A protein surface made largely of loops poses an awkward chemical problem. Exposed backbone groups and charged side chains lie among small nonpolar patches, and an antibody must compensate for the water it displaces from the polar groups it covers. The site considered here, on chorismate mutase from Treponema, is such a surface, with short stretches of helix and strand among its loops.

Target sequence: MQKRLYSIRGASCAENTAESITDAVREMCSKLFRENSISGDDIVNIIFSMTADLDALNAATALRRADTGTDTSSVPLFTAQEASIKGMLPKVIRVMITAYLPEGTKVKPVYINGAQALRPDFAQS

Starting antibody variable domains: VH: QLQLQESGPGLVKPSETLTLTCTVSGGSISSSGYFWVWIRQPPGKGLEWIGHILYNGITFYNPSLKSRVTVSVDTSKNQFSLKLNSVAATDTALYYCARDNLYGTEWGIDIWGQGTLVTVSS VL: QSALTQPASVSGSPGQSITISCTGTSSDIGGFDIVSWYQQHPGKAPELMIYKVSTRPSGVSDRFSGSKSGNTASLTISGLQAEDEADYYCSSLGENLTEVFGGGTKLTVL

Residues are numbered sequentially along each chain, and antibody residues are labelled heavy or light. All structures and binding effects described are computed predictions, so experiments might give different results. Each round is compared with the parent sequence, the best variant up to that point.

## Round 1: light Leu97Phe

Light Leu97Phe makes the modelled interaction weaker. The leucine, in CDR-L3, rests against target Leu89 and Gly114. A phenyl ring may be harder to accommodate in this parent sequence, but the variant has no reliable structure in which to check.

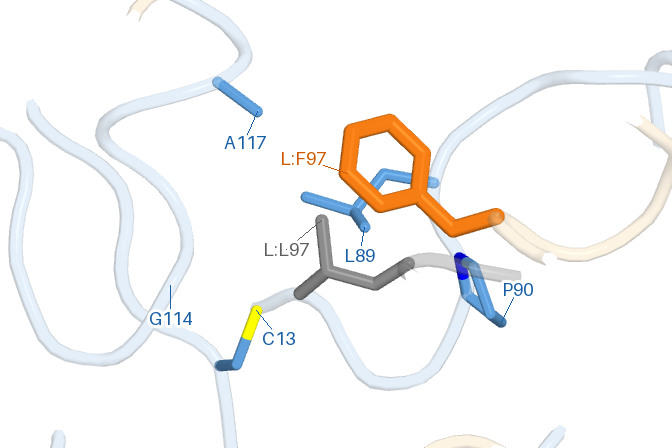
Light Leu97Phe near target Leu89, Pro90 and Gly114, with the old side chain gray, the new one orange and target residues blue. The close-ups each come from a single predicted structure, whose polar contacts are dashed; only those that persist from model to model count as bonds in the text.

## Round 2: light Asn96Leu

Light Asn96Leu is predicted to be damaging. The asparagine lies against target Pro90, while the position of the leucine is uncertain. A nonpolar neighbour such as proline evidently does not guarantee a benefit from a more hydrophobic side chain.

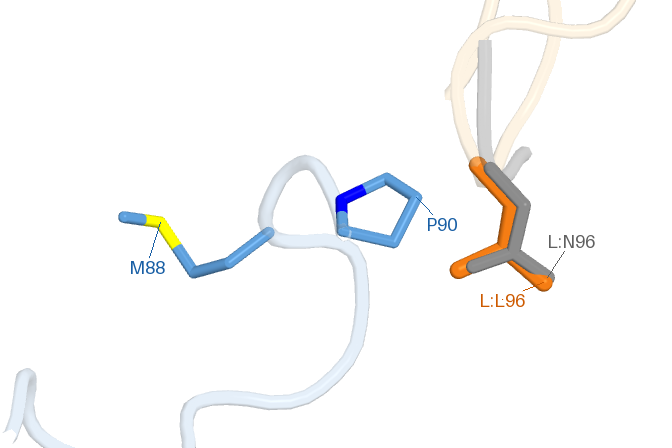
Light Asn96Leu beside target Met88 and Pro90.

## Round 3: heavy Gly104Ser

With heavy Gly104Ser, the modelled interaction weakens. The backbone of this CDR-H3 glycine forms a hydrogen bond to target Arg119. Glycine permits conformations that other residues resist, so serine may disturb the loop, although the mutant complex is too uncertain to confirm this.

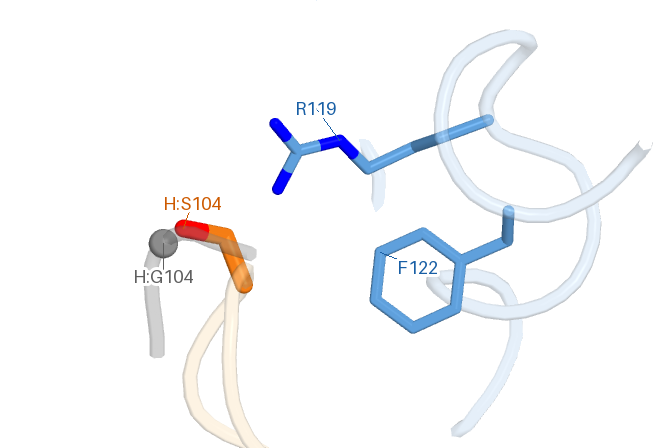
Heavy Gly104Ser with target Arg119 and Phe122.

## Round 4: heavy Phe60Gln

Heavy Phe60Gln is predicted to be severely damaging. In CDR-H2, the ring lies against target Cys13 and Lys91, and the glutamine variant cannot be placed reliably. Lysine has a long hydrocarbon stem, which together with cysteine probably suits an aromatic ring better than a polar amide.

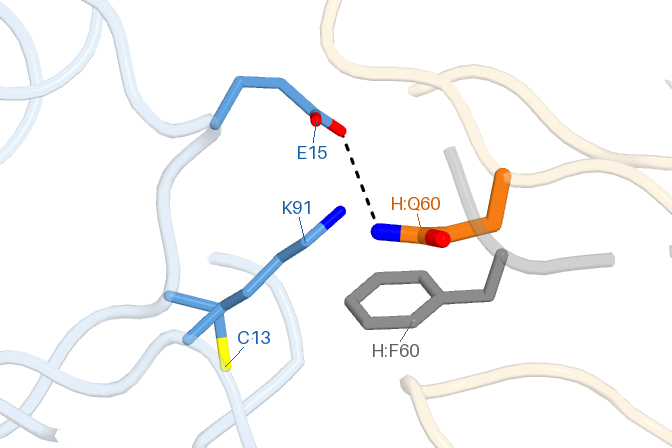
Heavy Phe60Gln near target Cys13, Glu15 and Lys91.

## Round 5: light Gly30Leu and Phe32His

Together, light Gly30Leu and Phe32His make the modelled interaction much weaker. In the parent sequence, light Gly30 grazes target Gln124 and light Phe32 meets target Leu89. Added bulk or a more polar ring could each upset CDR-L1, but the effects are not separated and the new contacts are unknown.

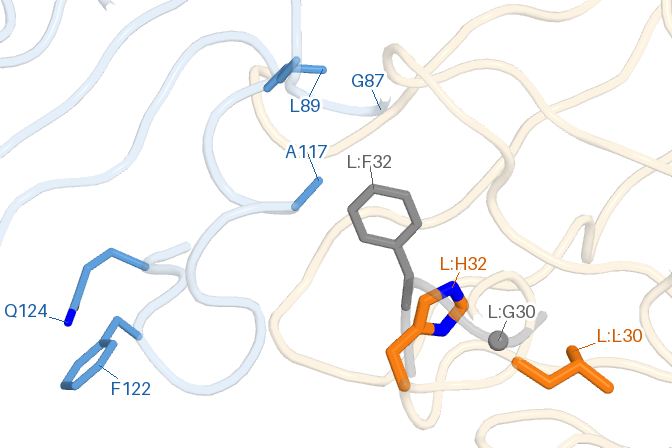
Light Gly30Leu and Phe32His with target Gly87, Leu89 and Gln124.

## Round 6: heavy Phe60Lys and light Phe32Val

Pairing heavy Phe60Lys with light Phe32Val is predicted to do substantial damage. The heavy chain loses its ring against target Cys13 and Lys91, and the light chain its ring against target Leu89. The new lysine might also repel target Lys91. No dependable structure emerges, and neither mutation can be blamed alone.

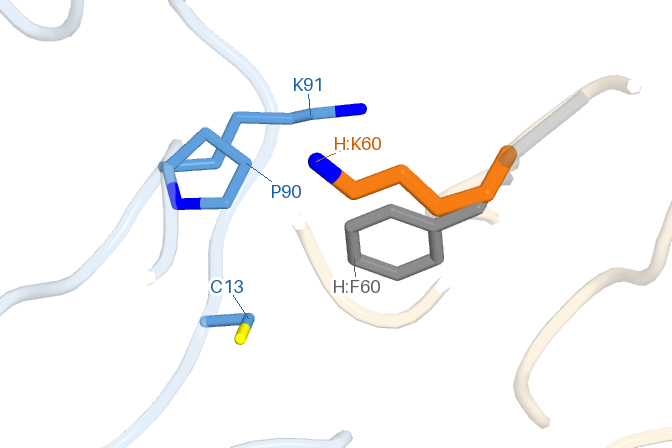
Heavy Phe60Lys, superimposed on the earlier complex, near target Cys13, Pro90 and Lys91.

## Round 7: heavy Gly33Asn

Heavy Gly33Asn makes the modelled interaction stronger. The glycine has no consistent partner, whereas the asparagine hydrogen-bonds to target Gln116. Neighbouring heavy Ser32 now lies against target Ile112, and its backbone bonds to target Gln116 and the backbone of target Asn113.

An amide can both donate and accept hydrogen bonds, which suits a glutamine partner and may help seat CDR-H1 on this polar edge. The mutation joins the parent sequence.

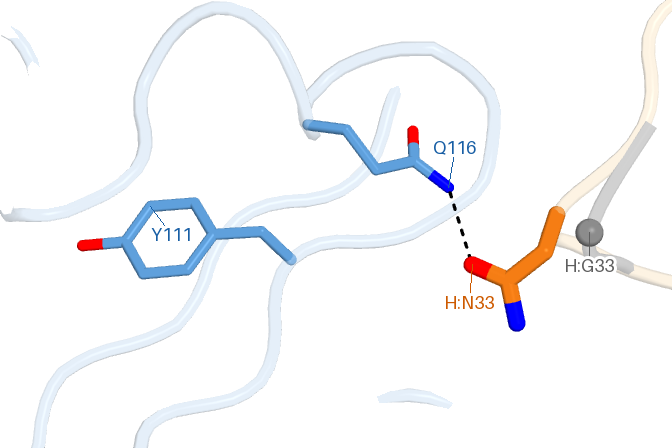
Heavy Gly33Asn beside target Tyr111 and Gln116.

## Round 8: light Phe32Tyr

The prediction for light Phe32Tyr is a weaker interaction. Packing against target Leu89 gives way to a hydrogen bond with the backbone of target Gly87, while heavy Trp107 and light Lys52 gain contact with target Phe122. A new hydrogen bond largely replaces bonds to water, so it may not repay the lost nonpolar contact.

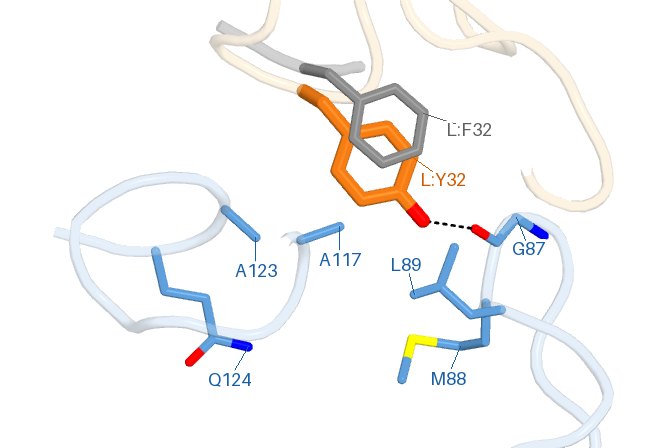
Light Phe32Tyr near target Gly87, Met88 and Leu89.

## Round 9: heavy Ile58Lys

After heavy Ile58Lys, the modelled interaction is far weaker. The isoleucine covers target Ala14 and Glu15, and the variant's binding geometry is unresolved. Although a nearby glutamate might seem to invite a positive charge, the branched hydrocarbon probably supplies packing that a flexible, strongly hydrated lysine cannot.

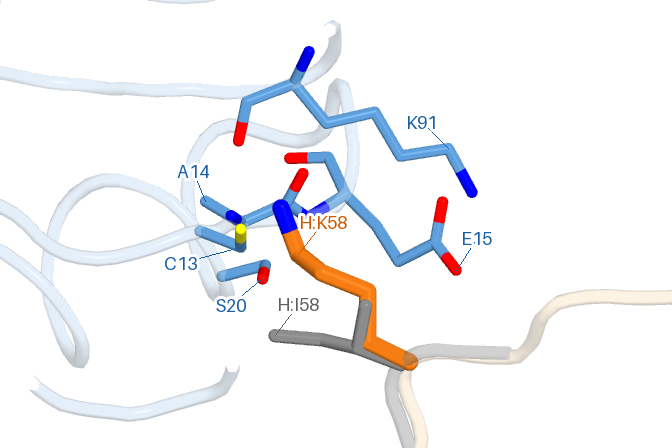
Heavy Ile58Lys, overlaid on the earlier complex, with target Ala14, Glu15 and Lys91.

## Round 10: light Asn96Tyr

Light Asn96Tyr is damaging in the prediction. Tyrosine sits against target Pro90 just as asparagine does, so the contacts do not explain the loss. Taken with round 2, the result suggests that larger, more hydrophobic residues suit this position poorly.

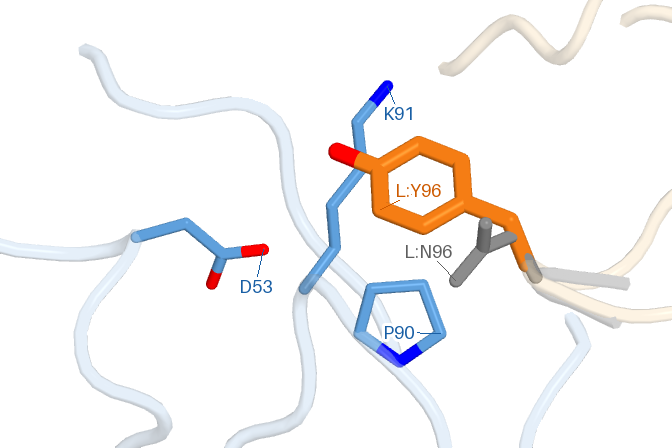
Light Asn96Tyr with target Asp53, Pro90 and Lys91.

## Round 11: light Phe32Pro

Light Phe32Pro weakens the modelled interaction. Proline gives up the contact with target Leu89 and finds no lasting substitute, and heavy Trp107 loses its packing against target Gln116. As with tyrosine, leaving target Leu89 appears costly, and proline may also constrain the loop.

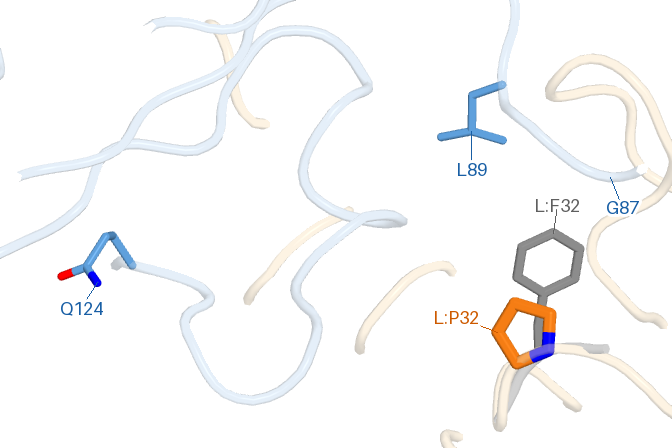
Light Phe32Pro near target Gly87, Leu89 and Gln124.

## Round 12: heavy Tyr103Thr

Heavy Tyr103Thr is predicted to be advantageous. Neither residue touches the target consistently, and light Leu97 loses contact with target Gly114, so the contacts offer no explanation. A smaller, branched side chain may influence the shape of CDR-H3 indirectly. The threonine is carried forward.

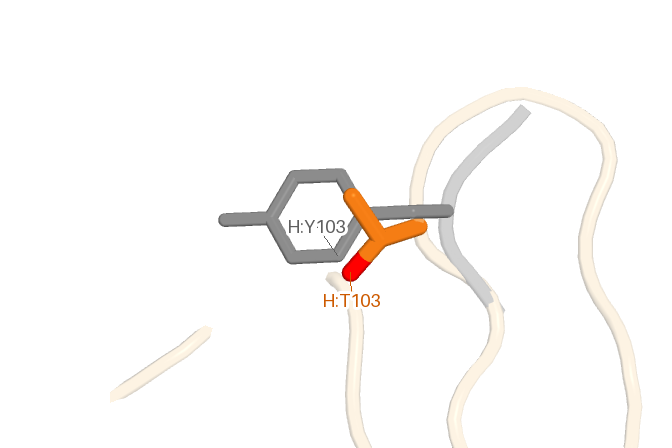
Heavy Tyr103Thr, with no target residue close enough to be drawn.

## Round 13: light Ile34Asp

The modelled interaction becomes much weaker with light Ile34Asp. Isoleucine meets target Ala117 and Phe122, whereas aspartate holds no stable contact, probably because a carboxylate is costly to bury against nonpolar groups.

The disturbance spreads. Heavy Gly104, heavy Trp107 and light Phe32 lose target Arg119, Ala117 and Leu89, respectively. New contacts from light Glu95 to target Gly87 and from light Leu97 to target Gly114 do not compensate.

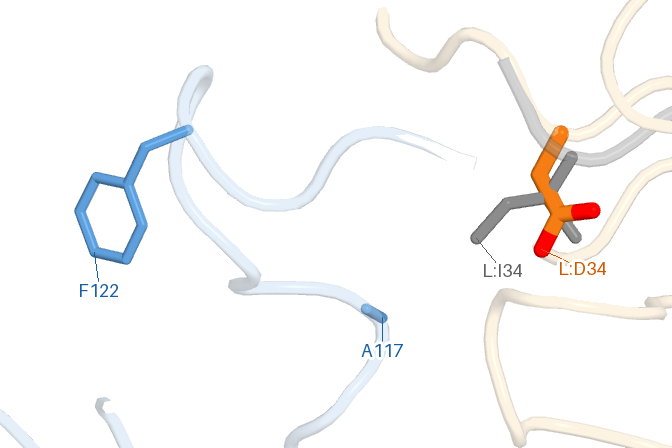
Light Ile34Asp beside target Ala117 and Phe122.

## Round 14: light Leu97Phe

In the current parent sequence, light Leu97Phe is predicted to be tolerated, leaving the interaction about the same. Leucine touches target Leu89, while the ring also reaches target Cys13, Pro90, Val92 and Gly114. Broader contact brings no clear benefit, and leucine stays. The contrast with round 1 suggests that a mutation's effect depends on the surrounding sequence.

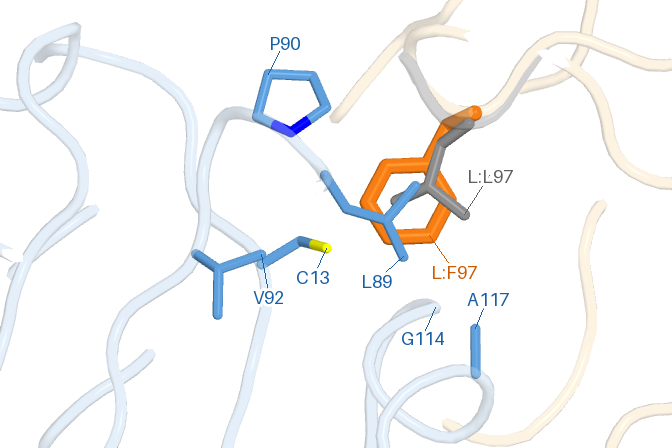
Light Leu97Phe among target Cys13, Leu89, Pro90, Val92 and Gly114.

## Round 15: light Ile34Leu and Asn96Ser

Combining light Ile34Leu and Asn96Ser strengthens the modelled interaction. Light Leu34 keeps the contact with target Ala117 but exchanges target Phe122 for Pro120, and light Ser96 only brushes target Pro90.

Elsewhere, heavy Asn33 hydrogen-bonds to the backbone of target Ser125, heavy Thr103 pairs backbone to backbone with target Gln124, and heavy Trp107 reaches target Pro120. The bond from heavy Gly104 to target Arg119 disappears, as does a salt bridge between light Lys52 and target Asp121.

Leucine preserves nonpolar character with different branching, which may let the target's terminal segment settle differently. Neither mutation is tested alone, however, so the credit belongs to the pair. Both enter the parent sequence.

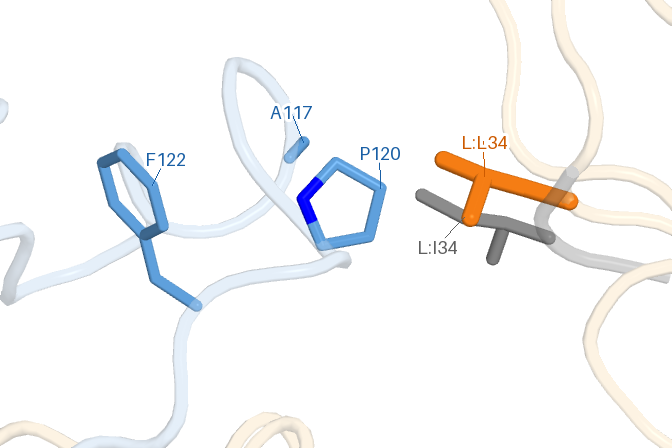
Light Ile34Leu with target Ala117, Pro120 and Phe122.

## Round 16: light Gly94Thr

Light Gly94Thr gives a predicted advantage. Threonine, like glycine, only skims target Leu89, so direct contact does not account for it. Light Leu97 gains packing against target Pro90, while light Glu95 loses its hydrogen bond and packing with target Gly87. The less flexible threonine may favor a better arrangement of CDR-L3, and it is retained.

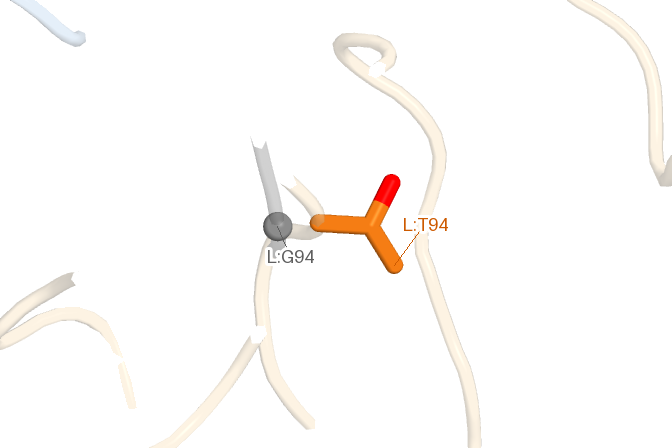
Light Gly94Thr, with no target residue near enough to appear.

## Round 17: heavy Gly104Ser and light Glu95Thr

Heavy Gly104Ser with light Glu95Thr is predicted to be damaging. Both original residues make only glancing contacts. The serine lies against target Ala123 and hydrogen-bonds to the backbone of target Phe122, Ala123 and Gln124, while the threonine meets target Gly87.

In exchange, heavy Thr103 loses its backbone bond to target Gln124, and heavy Thr105 and Trp107 lose their packing against target Ala123 and Ala117, respectively. Serine may gain its bonds at the expense of the rest of CDR-H3. That reading agrees with round 3, although the light mutation could also contribute.

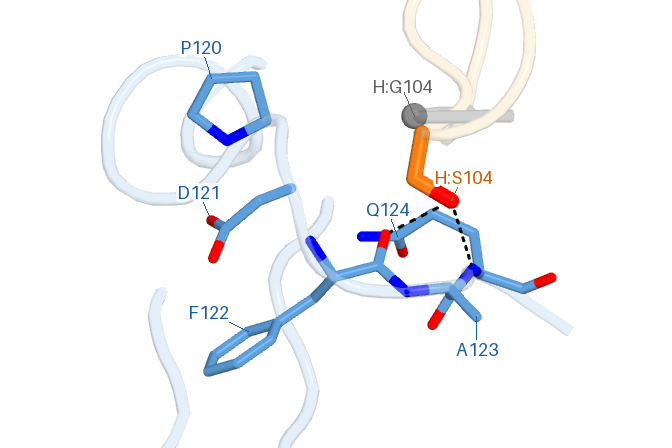
Heavy Gly104Ser near target Phe122, Ala123 and Gln124.

## The resulting antibody

The best variant comes from round 16 and carries heavy Gly33Asn and Tyr103Thr with light Ile34Leu, Gly94Thr and Asn96Ser. Its modelled interaction is far stronger than that of the starting antibody, and its interface is predicted with confidence.

Final sequence: VH: QLQLQESGPGLVKPSETLTLTCTVSGGSISSSNYFWVWIRQPPGKGLEWIGHILYNGITFYNPSLKSRVTVSVDTSKNQFSLKLNSVAATDTALYYCARDNLTGTEWGIDIWGQGTLVTVSS VL: QSALTQPASVSGSPGQSITISCTGTSSDIGGFDLVSWYQQHPGKAPELMIYKVSTRPSGVSDRFSGSKSGNTASLTISGLQAEDEADYYCSSLTESLTEVFGGGTKLTVL

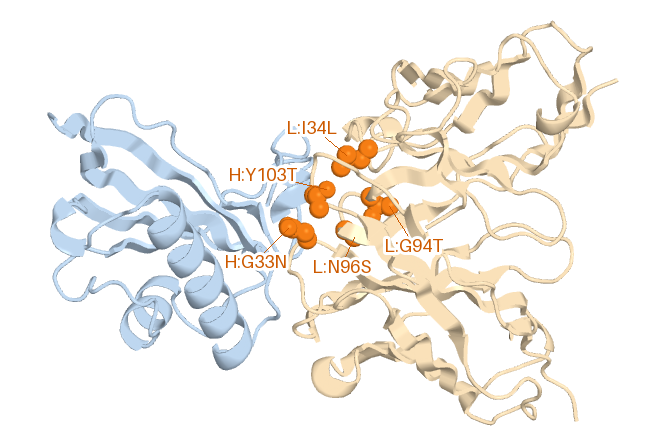
The whole final complex, with the target pale blue, the antibody pale orange and side chains that differ from the start as orange spheres.

Against this target, the predictions favor nonpolar packing in several places. Heavy Ile58 and Phe60 cover target Cys13 through Glu15 and Lys91, light Phe32 and Leu97 meet target Leu89, and an aliphatic residue at light position 34 joins heavy Trp107 against target Ala117 and Pro120. Hydrogen bonds complement this packing, notably from an amide at heavy position 33 to target Gln116 and from the backbones of heavy Ser32, Thr59 and Thr103.

Within the loops, the predictions prefer threonine at heavy 103 and light 94, glycine at heavy 104, and a small polar residue at light 96. They disfavor charge at heavy 58 or light 34, a polar replacement for heavy Phe60, and changes at light 32 that abandon target Leu89. An added hydrogen bond or larger side chain is best judged together with the contacts it displaces.